The target was a DUF309 domain-containing protein from Paracoccaceae.

Target sequence: MPPHAYVPGQTPRHDASLFAVLHGSVRPGMDAEALARTEAWRAGLHFLRAGYFWEAHEALEPVWMQIAPNSPARHLVQALIQAANAGLKLRMRRPCATLRLCDLAAAHLAGCGAGPVMGLDPADLEPVIAGFRHEAQTQLAQNAI

Starting minibinder sequence: GVLLEEFFKSPEELERFLEEMYAGQEDVYEEFMEEKVKELSPEEKEEVIEQINRGVMRKMKEEIYNN

A model of the two together, with the target as the first chain:
Amino acid sequence: MPPHAYVPGQTPRHDASLFAVLHGSVRPGMDAEALARTEAWRAGLHFLRAGYFWEAHEALEPVWMQIAPNSPARHLVQALIQAANAGLKLRMRRPCATLRLCDLAAAHLAGCGAGPVMGLDPADLEPVIAGFRHEAQTQLAQNAI
Amino acid sequence: GVLLEEFFKSPEELERFLEEMYAGQEDVYEEFMEEKVKELSPEEKEEVIEQINRGVMRKMKEEIYNN
């Protein structure tokens, strides 16, 4: 676990070597089942759940790169990355960007279909996105006052 | 190898394609693979897919690195 979540302008940037092992866990030619067993996948999900949003994006990038467009797995991983981006913008107090990214994450989540994808139920991401929407709307209401 | 931009009439058409991919439009990719690159070898198709993926990843990274 990194010593802190990186939030641009608020916390220190991590050393680039922090992700080298995670990136190396993904090899060319892995299918979605194999990708779901990588350290990059496991760490990316853990980071997202823990509120380490920039780190979740970094960990999931190599996973996303190995999945063909238009597959349920591709949509799921992009939804996870865009949810992480929304969470990061929320912490940076950028609620308009947060809402736009929530919309994008939801659009990709709709492409996942029903049932488990890479060991996750896509419906489990819905409350995460909804929570970010609510927090962003709260920030907008505060700015209006 | 093959270059992704060779399959588009202009840089603007390529950019629109990548924007639609980023937005999750499934029809755009399927039409491209069936109509524009149908005759390519499997290796050449992988090269094109890699370049598409790199273009879409650039858009995702721009969200957190450039504002």
């Amino acid at each position: 676990m990194p010593p802190h979540a990186y939030v641009p302008g608020q916390t220190p940037r991590h050393d680039a070597s922090l992700f080298a092992v995670l990136h190396g866990s993904v090899r060319p030619g892995m299918d979605a089942e194999a990708l779901a067993r990588t350290e990059a996948w496991r760490a990316g999900l853990h980071f997202l759940r823990a509120g380490y949003f920039w780190e979740a994006h970094e960990a999931l990038e190599p996973v996303w790169m190995q999945i063909a467009p238009n597959s349920p797995a591709r949509h799921l991983v992009q939804a996870l990355i865009q949810a992480a981006n929304a969470g990061l913008k929320l912490r940076m107090r950028r609620p308009c960007a947060t809402l736009r990214l929530c919309d994008l994450a939801a659009a990709h989540l709709a492409g996942c279909g029903a049932g488990p994808v890479m060991g996750l139920d896509p419906a489990d991401l819905e409350p995460v996105i909804a929570g970010f929407r609510h927090e962003a709307q709260t920030q907008l209401a505060q700015n209006a006052i | 190898g093959v270059l992704l931009e060779e399959f588009f009439k202009s840089p603007e058409e390529l950019e629109r394609f990548l924007e639609e991919m980023y937005a999750g439009q499934e029809d755009v990719y399927e039409e491209f693979m069936e109509e524009k690159v149908k005759e390519l070898s499997p290796e050449e198709k992988e090269e094109v897919i890699e370049q598409i993926n790199r273009g879409v990843m650039r858009k995702m990274k721009e969200e957190i690195y450039n504002n």

All the structures and binding effects here were computed rather than measured.

In round one, the binder received serine in place of Leu3 and arginine in place of Ile64. Leu3, in a loop, had no steady hold on the target, while Ile64, on the third helix, nestled against the target's Trp54, His57, Asn85 and Leu88. The result was a far poorer predicted binder. It could not be placed reliably on the target, and neither substitution could be blamed individually, so the starting design remained the template.

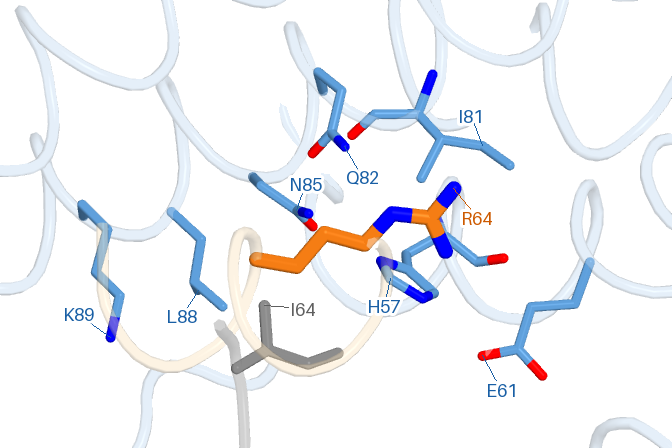
Arginine (orange) in place of binder Ile64 (gray), overlaid on the earlier pose near the target's His57, Asn85 and Leu88 (blue). Throughout, dashed lines are the polar contacts of just the one model drawn; the description keeps to bonds found in a majority of the models.

Round two put glutamate in place of the binder's Lys61, a third-helix residue that formed a salt bridge with the target's own Glu61. The modelled interaction got much weaker, with no dependable pose. An attractive pair had become two negative charges, which probably repelled each other.

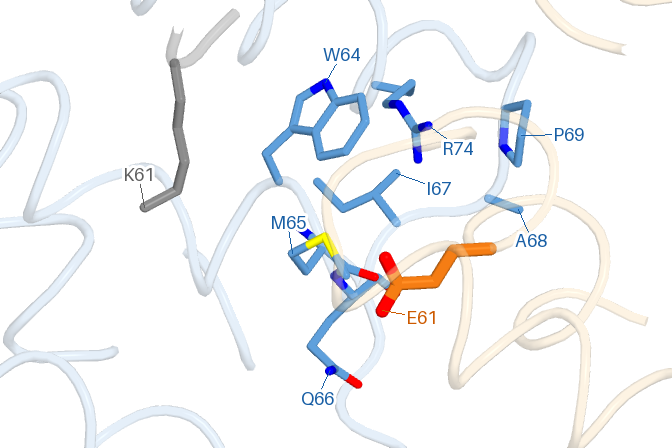
Glutamate in place of binder Lys61, overlaid on the earlier pose with the target's Trp64, Met65 and Arg74.

Next came phenylalanine in place of the same Lys61, the partner of the target's Glu61. This was a large predicted loss. The binder adopted a different pose, in which the ring found no lasting contact. Since phenylalanine is neutral, the missing positive charge may have mattered even without repulsion.

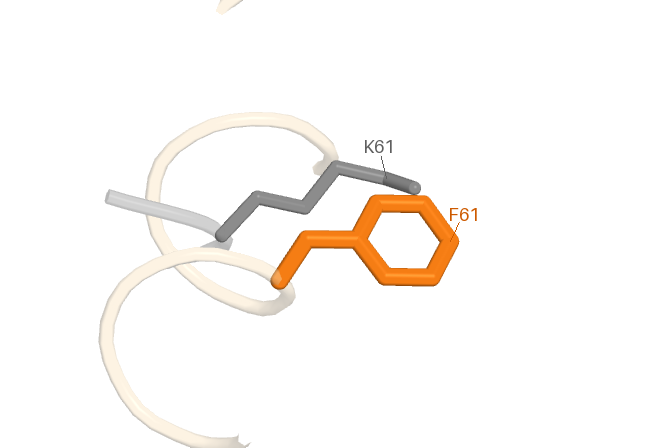
Phenylalanine in place of binder Lys61, with the old binder overlaid on the new pose and no target residue near enough to draw.

Round four combined leucine in place of Met57 with glutamine in place of Ile64. Met57, on the third helix, lay against the target's Glu61 and Trp64, and Ile64 occupied the patch around the target's Trp54 and Leu88. By the model, this design was much less likely to bind. No trustworthy pose emerged. Either the branched leucine or the polar glutamine could have spoiled the packing.

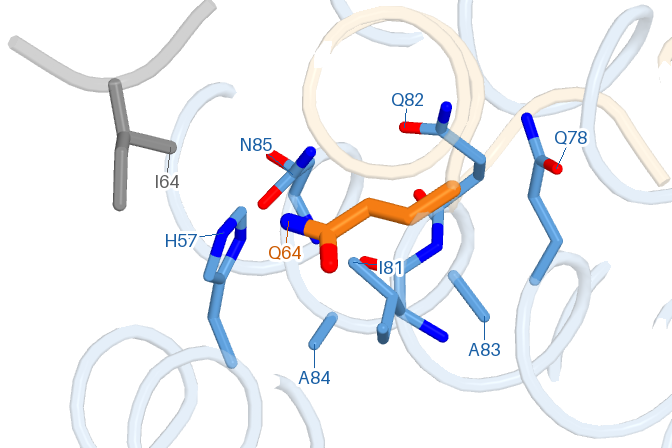
Glutamine in place of binder Ile64, overlaid on the earlier pose near the target's His57, Ile81 and Asn85.

Round five tried glutamine in place of Asp27 and, again, arginine in place of Ile64. Asp27, on the second helix, had no regular target partner, while Ile64 touched the target's Trp54, His57, Asn85 and Leu88. This was a better predicted binder, and it became the template.

Gln27 stayed clear of the target. Arg64 kept the packing against Trp54, His57 and Leu88, and added a hydrogen bond to the Trp54 backbone and a salt bridge with the target's Glu58. The binder's Tyr65 also gained a hydrogen bond to Trp54, though its Met21 left the target's Pro69. Arginine, with a greasy stem and a charged tip, plausibly suited a hydrophobic patch with an acidic rim. Yet it had also been present in round one, so its effect evidently depended on the accompanying substitution, and it could not take sole credit.

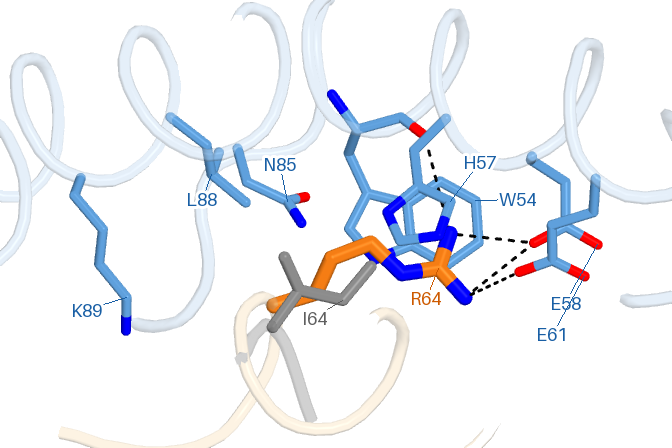
Arginine in place of binder Ile64, with the target's Trp54, His57, Glu58 and Leu88.

On that template, round six introduced alanine in place of Glu50 and isoleucine in place of Met60, both on the third helix. Glu50 only grazed the target's Met65, whereas Met60 sat among the target's Trp64, Gln78, Ile81 and Gln82. The pair was computed to be strongly unfavorable. Ala50 still grazed Met65, but Ile60 merely brushed the target's Gln82 and Asn85. The pose shifted, and the binder's Glu26 and Glu63 lost backbone hydrogen bonds. Most likely the short, branched isoleucine could not reach where methionine had, although it was not tested alone.

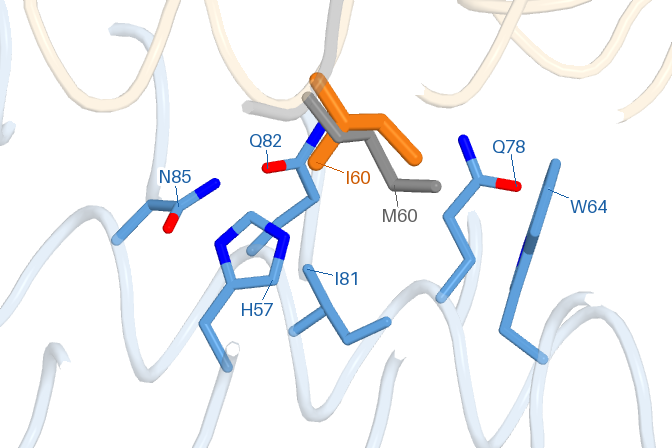
Isoleucine in place of binder Met60, with the target's Trp64, Gln78, Ile81 and Gln82.

Round seven made a single substitution on the first helix, lysine in place of Ala23, which lightly touched the target's Leu104 and His108. The modelled interaction got stronger, and Lys23 was carried into the template. It touched the same residues just as lightly, so the contacts did not explain the gain.

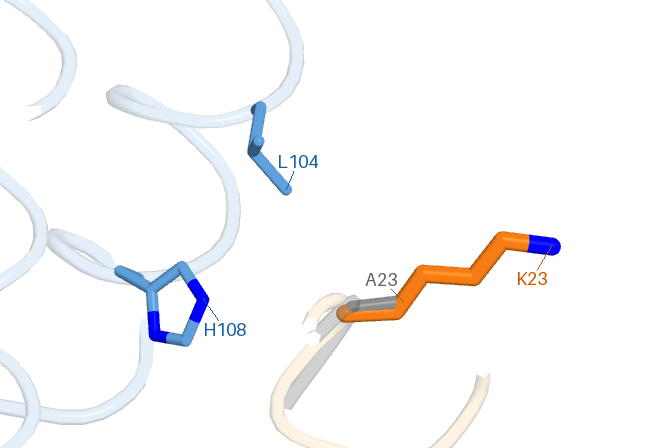
Lysine in place of binder Ala23, with the target's Leu104 and His108.

Then came arginine in place of the binder's Glu63. This third-helix glutamate formed a salt bridge with the target's Arg100, rested on Leu101 and hydrogen-bonded through its backbone to Lys89. The variant was a poorer predicted binder. Arg63 lost the bridge and only skimmed Lys89 and Leu101, presumably because a positive side chain was unwelcome between the target's basic residues.

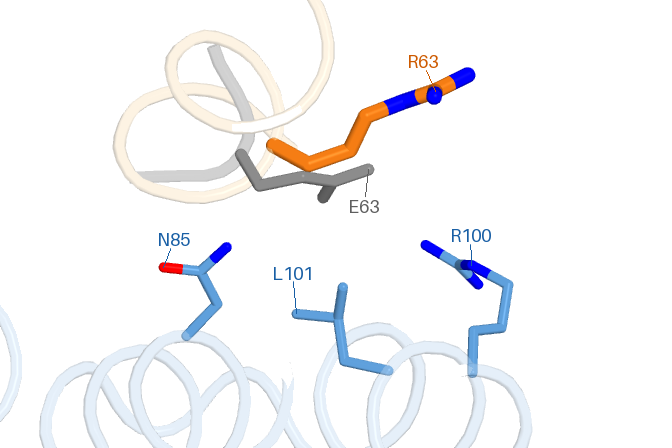
Arginine in place of binder Glu63, with the target's Asn85, Arg100 and Leu101.

Round nine moved to the second helix, with asparagine in place of Glu26 and leucine in place of Tyr29. Glu26 hydrogen-bonded to the target's His75 and, through its backbone, to Asn70, while Tyr29 leaned on the target's Pro69 and Asn70. Together they gave a predicted gain, and both entered the template.

Asn26 kept those bonds and added another to the Asn70 backbone, and Leu29 covered the same residues as the tyrosine. Farther away, the binder's Met60 gained a backbone hydrogen bond to the target's His57, while Tyr65 lost its bond to Trp54. The smaller side chains may have fitted this target loop more snugly, but their contributions could not be separated.

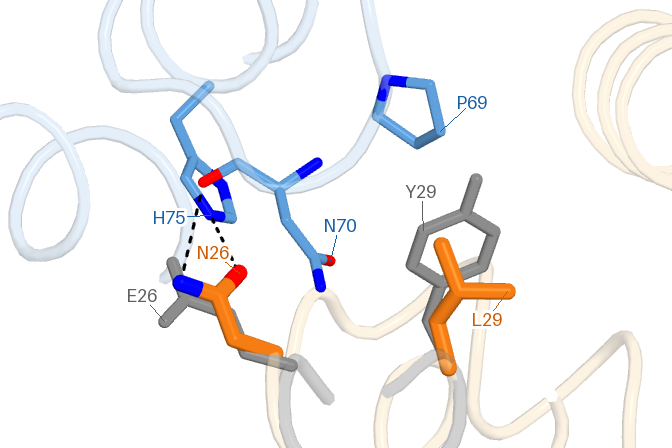
Asparagine in place of binder Glu26 and leucine in place of Tyr29, with the target's Pro69, Asn70 and His75.

Round ten paired asparagine in place of Leu29 with arginine in place of Glu63. Leu29 covered the target's Pro69 and Asn70, and Glu63 bridged to the target's Arg100. The predicted loss was large, and the binder had no reliable placement. Arg63 alone had been less damaging on the previous template, which suggested that a polar residue against the proline added to the harm.

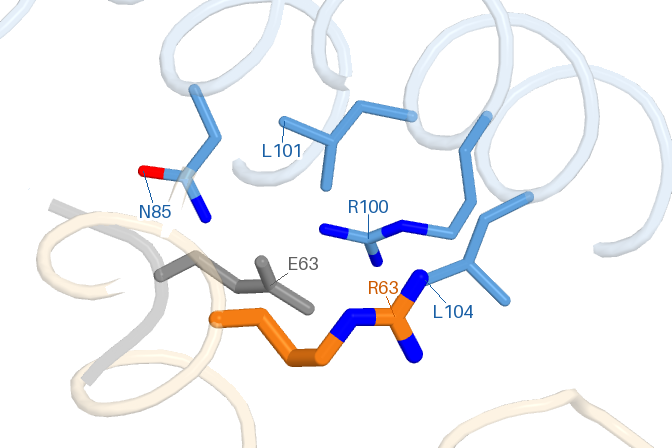
Arginine in place of binder Glu63, overlaid on the earlier pose near the target's Asn85, Arg100 and Leu101.

The following round used glutamate in place of Met57 and leucine in place of Glu63. Met57 lay across the target's Glu61, Trp64 and Met65, and Glu63 paired with the target's Arg100. The design came out far less likely to bind, by the model, and its pose was unresolved. An acid beside the target's Glu61 was one possible cause, and the removal of the Arg100 partner was another.

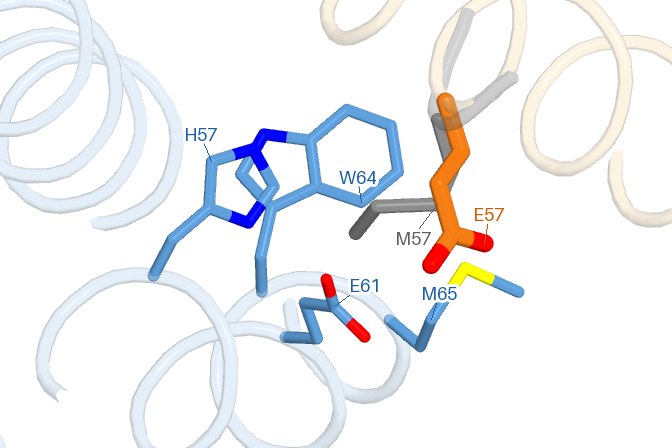
Glutamate in place of binder Met57, overlaid on the earlier pose near the target's Glu61, Trp64 and Met65.

Round twelve brought serine in place of Glu63 and phenylalanine in place of Tyr65. Besides its salt bridge, Glu63 touched the target's Asn85, Lys89 and Leu101. Tyr65, near the end of the third helix, rested on the target's Trp54 and hydrogen-bonded to Arg13. Predicted binding was essentially unchanged, and the template stood. Ser63 hydrogen-bonded to Asn85, Phe65 stayed on Trp54, and the backbone of the binder's Asn67 picked up Arg100. These new bonds may have offset the lost ones, so the Arg100 bridge did not appear indispensable.

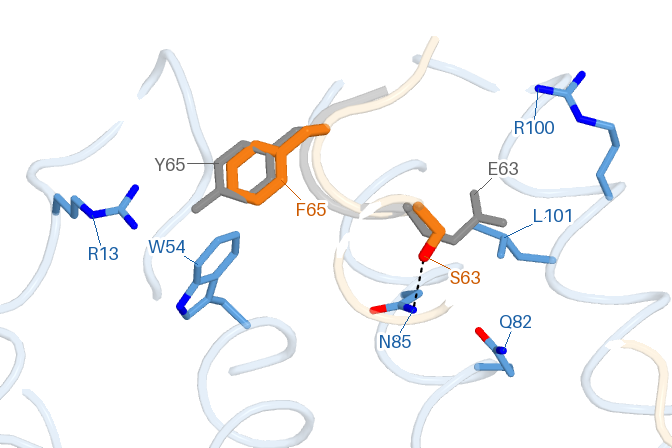
Serine in place of binder Glu63 and phenylalanine in place of Tyr65, with the target's Arg13, Trp54, Asn85 and Arg100.

In round thirteen, it was arginine in place of Lys23 and histidine in place of Tyr65. Lys23 brushed the target's Leu104, Ala107 and His108, and Tyr65 engaged the target's Arg13 and Trp54. The modelled interaction weakened sharply. His65 kept both partners and even reached the target's Tyr6 and Pro8. However, Arg23 came close to the like-charged target Arg100, and the binder's Tyr22 lost its hold on the target's Gln82. That repulsion and loosening may have outweighed the added contacts.

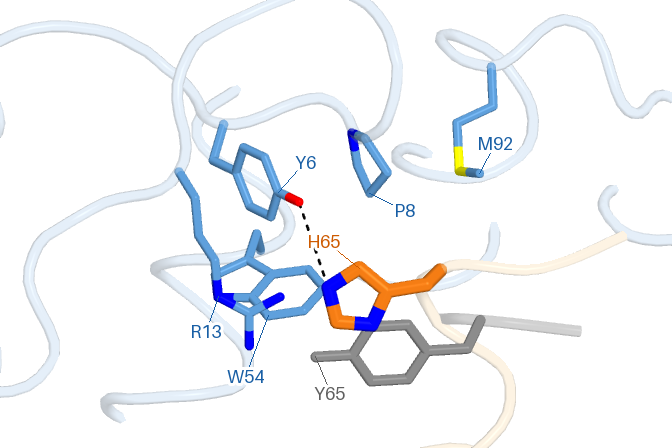
Histidine in place of binder Tyr65, with the target's Tyr6, Pro8, Arg13 and Trp54.

Round fourteen tested arginine in place of Lys61 and tryptophan in place of Arg64. Lys61 bridged to the target's Glu61, while Arg64 now bridged to both Glu58 and Glu61 and lay against Trp54, His57 and Leu88. The combination was computed to be unfavorable. Arg61 preserved its salt bridge. The binder's new tryptophan packed against the target's Trp54, His57, Glu58 and Asn85, but it had no charge to offer the glutamates, and the binder's Met60 came away from the target's Ile81. The bulky, neutral ring was the likelier culprit.

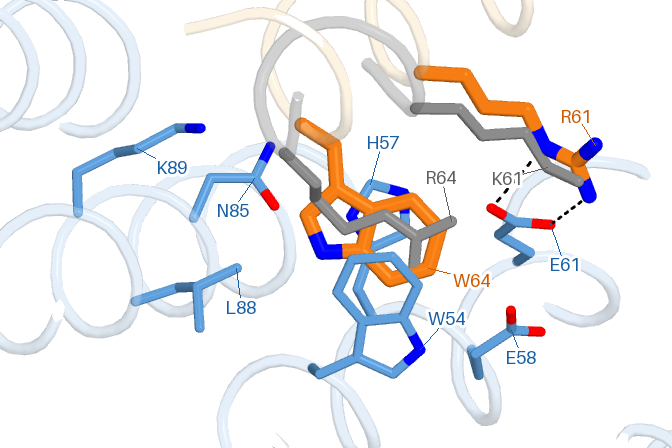
Arginine in place of binder Lys61 and tryptophan in place of Arg64, with the target's Trp54, His57, Glu58 and Glu61.

Serine in place of the binder's Glu50 came next, at a position that scarcely reached the target's Met65. The design was about as likely to bind as the template, by the model, and was not kept. Ser50 made no persistent contact, so this position seemed peripheral, which strengthened the suspicion against Ile60 in round six.

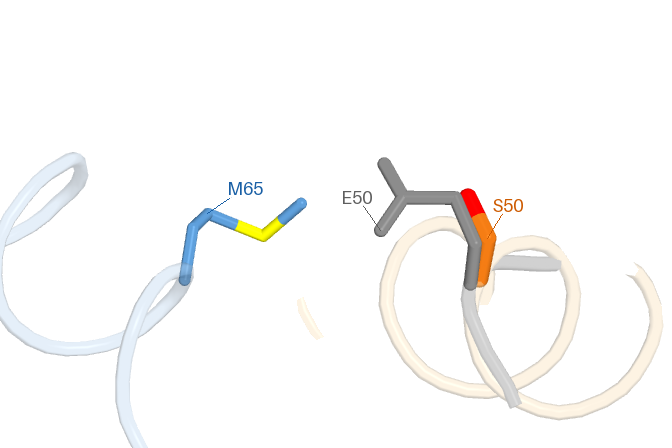
Serine in place of binder Glu50, with the target's Met65.

Round sixteen placed arginine in place of both Lys23 and Met57. Lys23 sat at the fringe near the target's Leu104 and His108, and Met57 spanned the target's Glu61, Trp64 and Met65. There was no appreciable predicted gain or loss, and the template stayed. This time Arg23 kept the light contacts of the lysine, so it was not necessarily harmful. Arg57 gave up Trp64 but still lay along Glu61 and Met65, its long stem perhaps standing in for methionine.

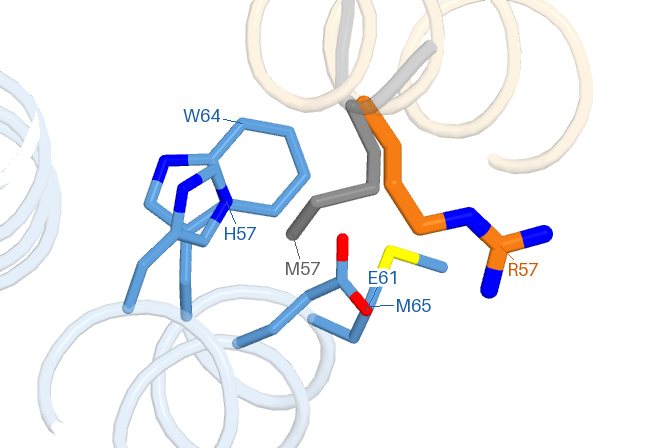
Arginine in place of binder Met57, with the target's Glu61, Trp64 and Met65.

Round seventeen joined tyrosine in place of Asn53 with threonine in place of Glu63. Asn53, on the third helix, touched the target's Trp64 and Met65 and hydrogen-bonded to Arg74, while Glu63 paired with the target's Arg100. This made a poorer predicted binder. Tyr53 spread onto Pro69 and Arg74 but lost the hydrogen bond, and Thr63 kept the glutamate's contacts apart from the bridge. The binder's Leu29 left Pro69, and Asn26 lost its bond to the target's Asn70 backbone. The large ring may have crowded the second helix, though the threonine could have contributed.

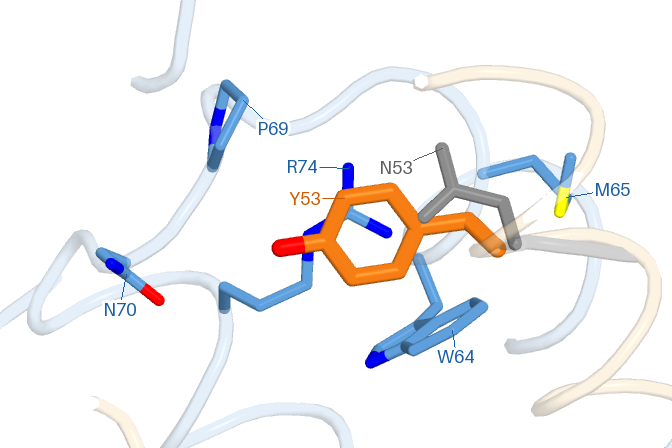
Tyrosine in place of binder Asn53, with the target's Trp64, Met65, Pro69 and Arg74.

Round eighteen put leucine in place of the binder's Lys61, which both lay against the target's Glu61 and paired with its charge. The modelled interaction became far weaker, leaving no credible pose. As with phenylalanine, hydrophobic bulk apparently could not replace the positive charge.

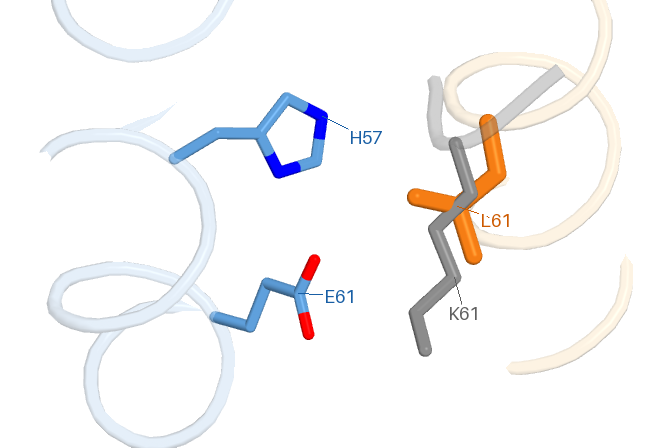
Leucine in place of binder Lys61, overlaid on the earlier pose near the target's His57 and Glu61.

The best design overall was therefore the template from round nine, carrying Lys23, Asn26, Gln27, Leu29 and Arg64. It was a far better predicted binder than the starting design, and its interface was modelled with confidence.

Final sequence: GVLLEEFFKSPEELERFLEEMYKGQNQVLEEFMEEKVKELSPEEKEEVIEQINRGVMRKMKEERYNN

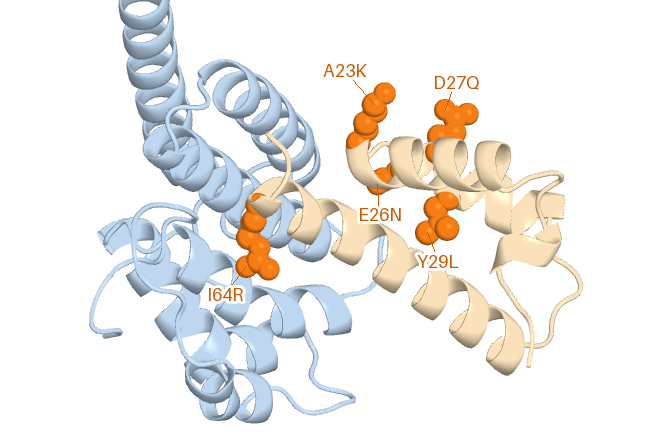
The whole final complex, with the target in pale blue, the binder in pale orange and the side chains that differ from the start as orange spheres.

So what did this target want? The predictions favored a third helix that answered the target's Glu58 and Glu61 with positive charge. Binder position 61 was best left as lysine, since acidic, aromatic and aliphatic replacements all brought large predicted losses. At binder position 64, arginine supplied both charge and packing against the target's Trp54, His57 and Leu88, although its benefit depended on context. Around the target's Trp64, the predictions favored long, flexible side chains, with methionine at binder position 60 and methionine, or possibly arginine, at 57. Designs with branched residues at either position, or an acid at 57, fared badly in the model, though always alongside another substitution.

On the flanks, the predictions favored glutamate at binder position 63, facing the target's Arg100, with serine tolerated in one pairing and arginine to be avoided. Tyrosine or phenylalanine suited position 65, against the target's Trp54. Around the target's Pro69, Asn70 and Arg74, they favored compact residues, with hydrogen-bonding asparagines at binder positions 26 and 53 and a hydrophobic leucine at 29. On the first helix, Tyr22, never varied, held the target's Gln82 and Leu104, and lysine was preferred to alanine at 23 for reasons the contacts left open. Throughout, matched charges and a close fit appeared to matter more to predicted binding than extra bulk.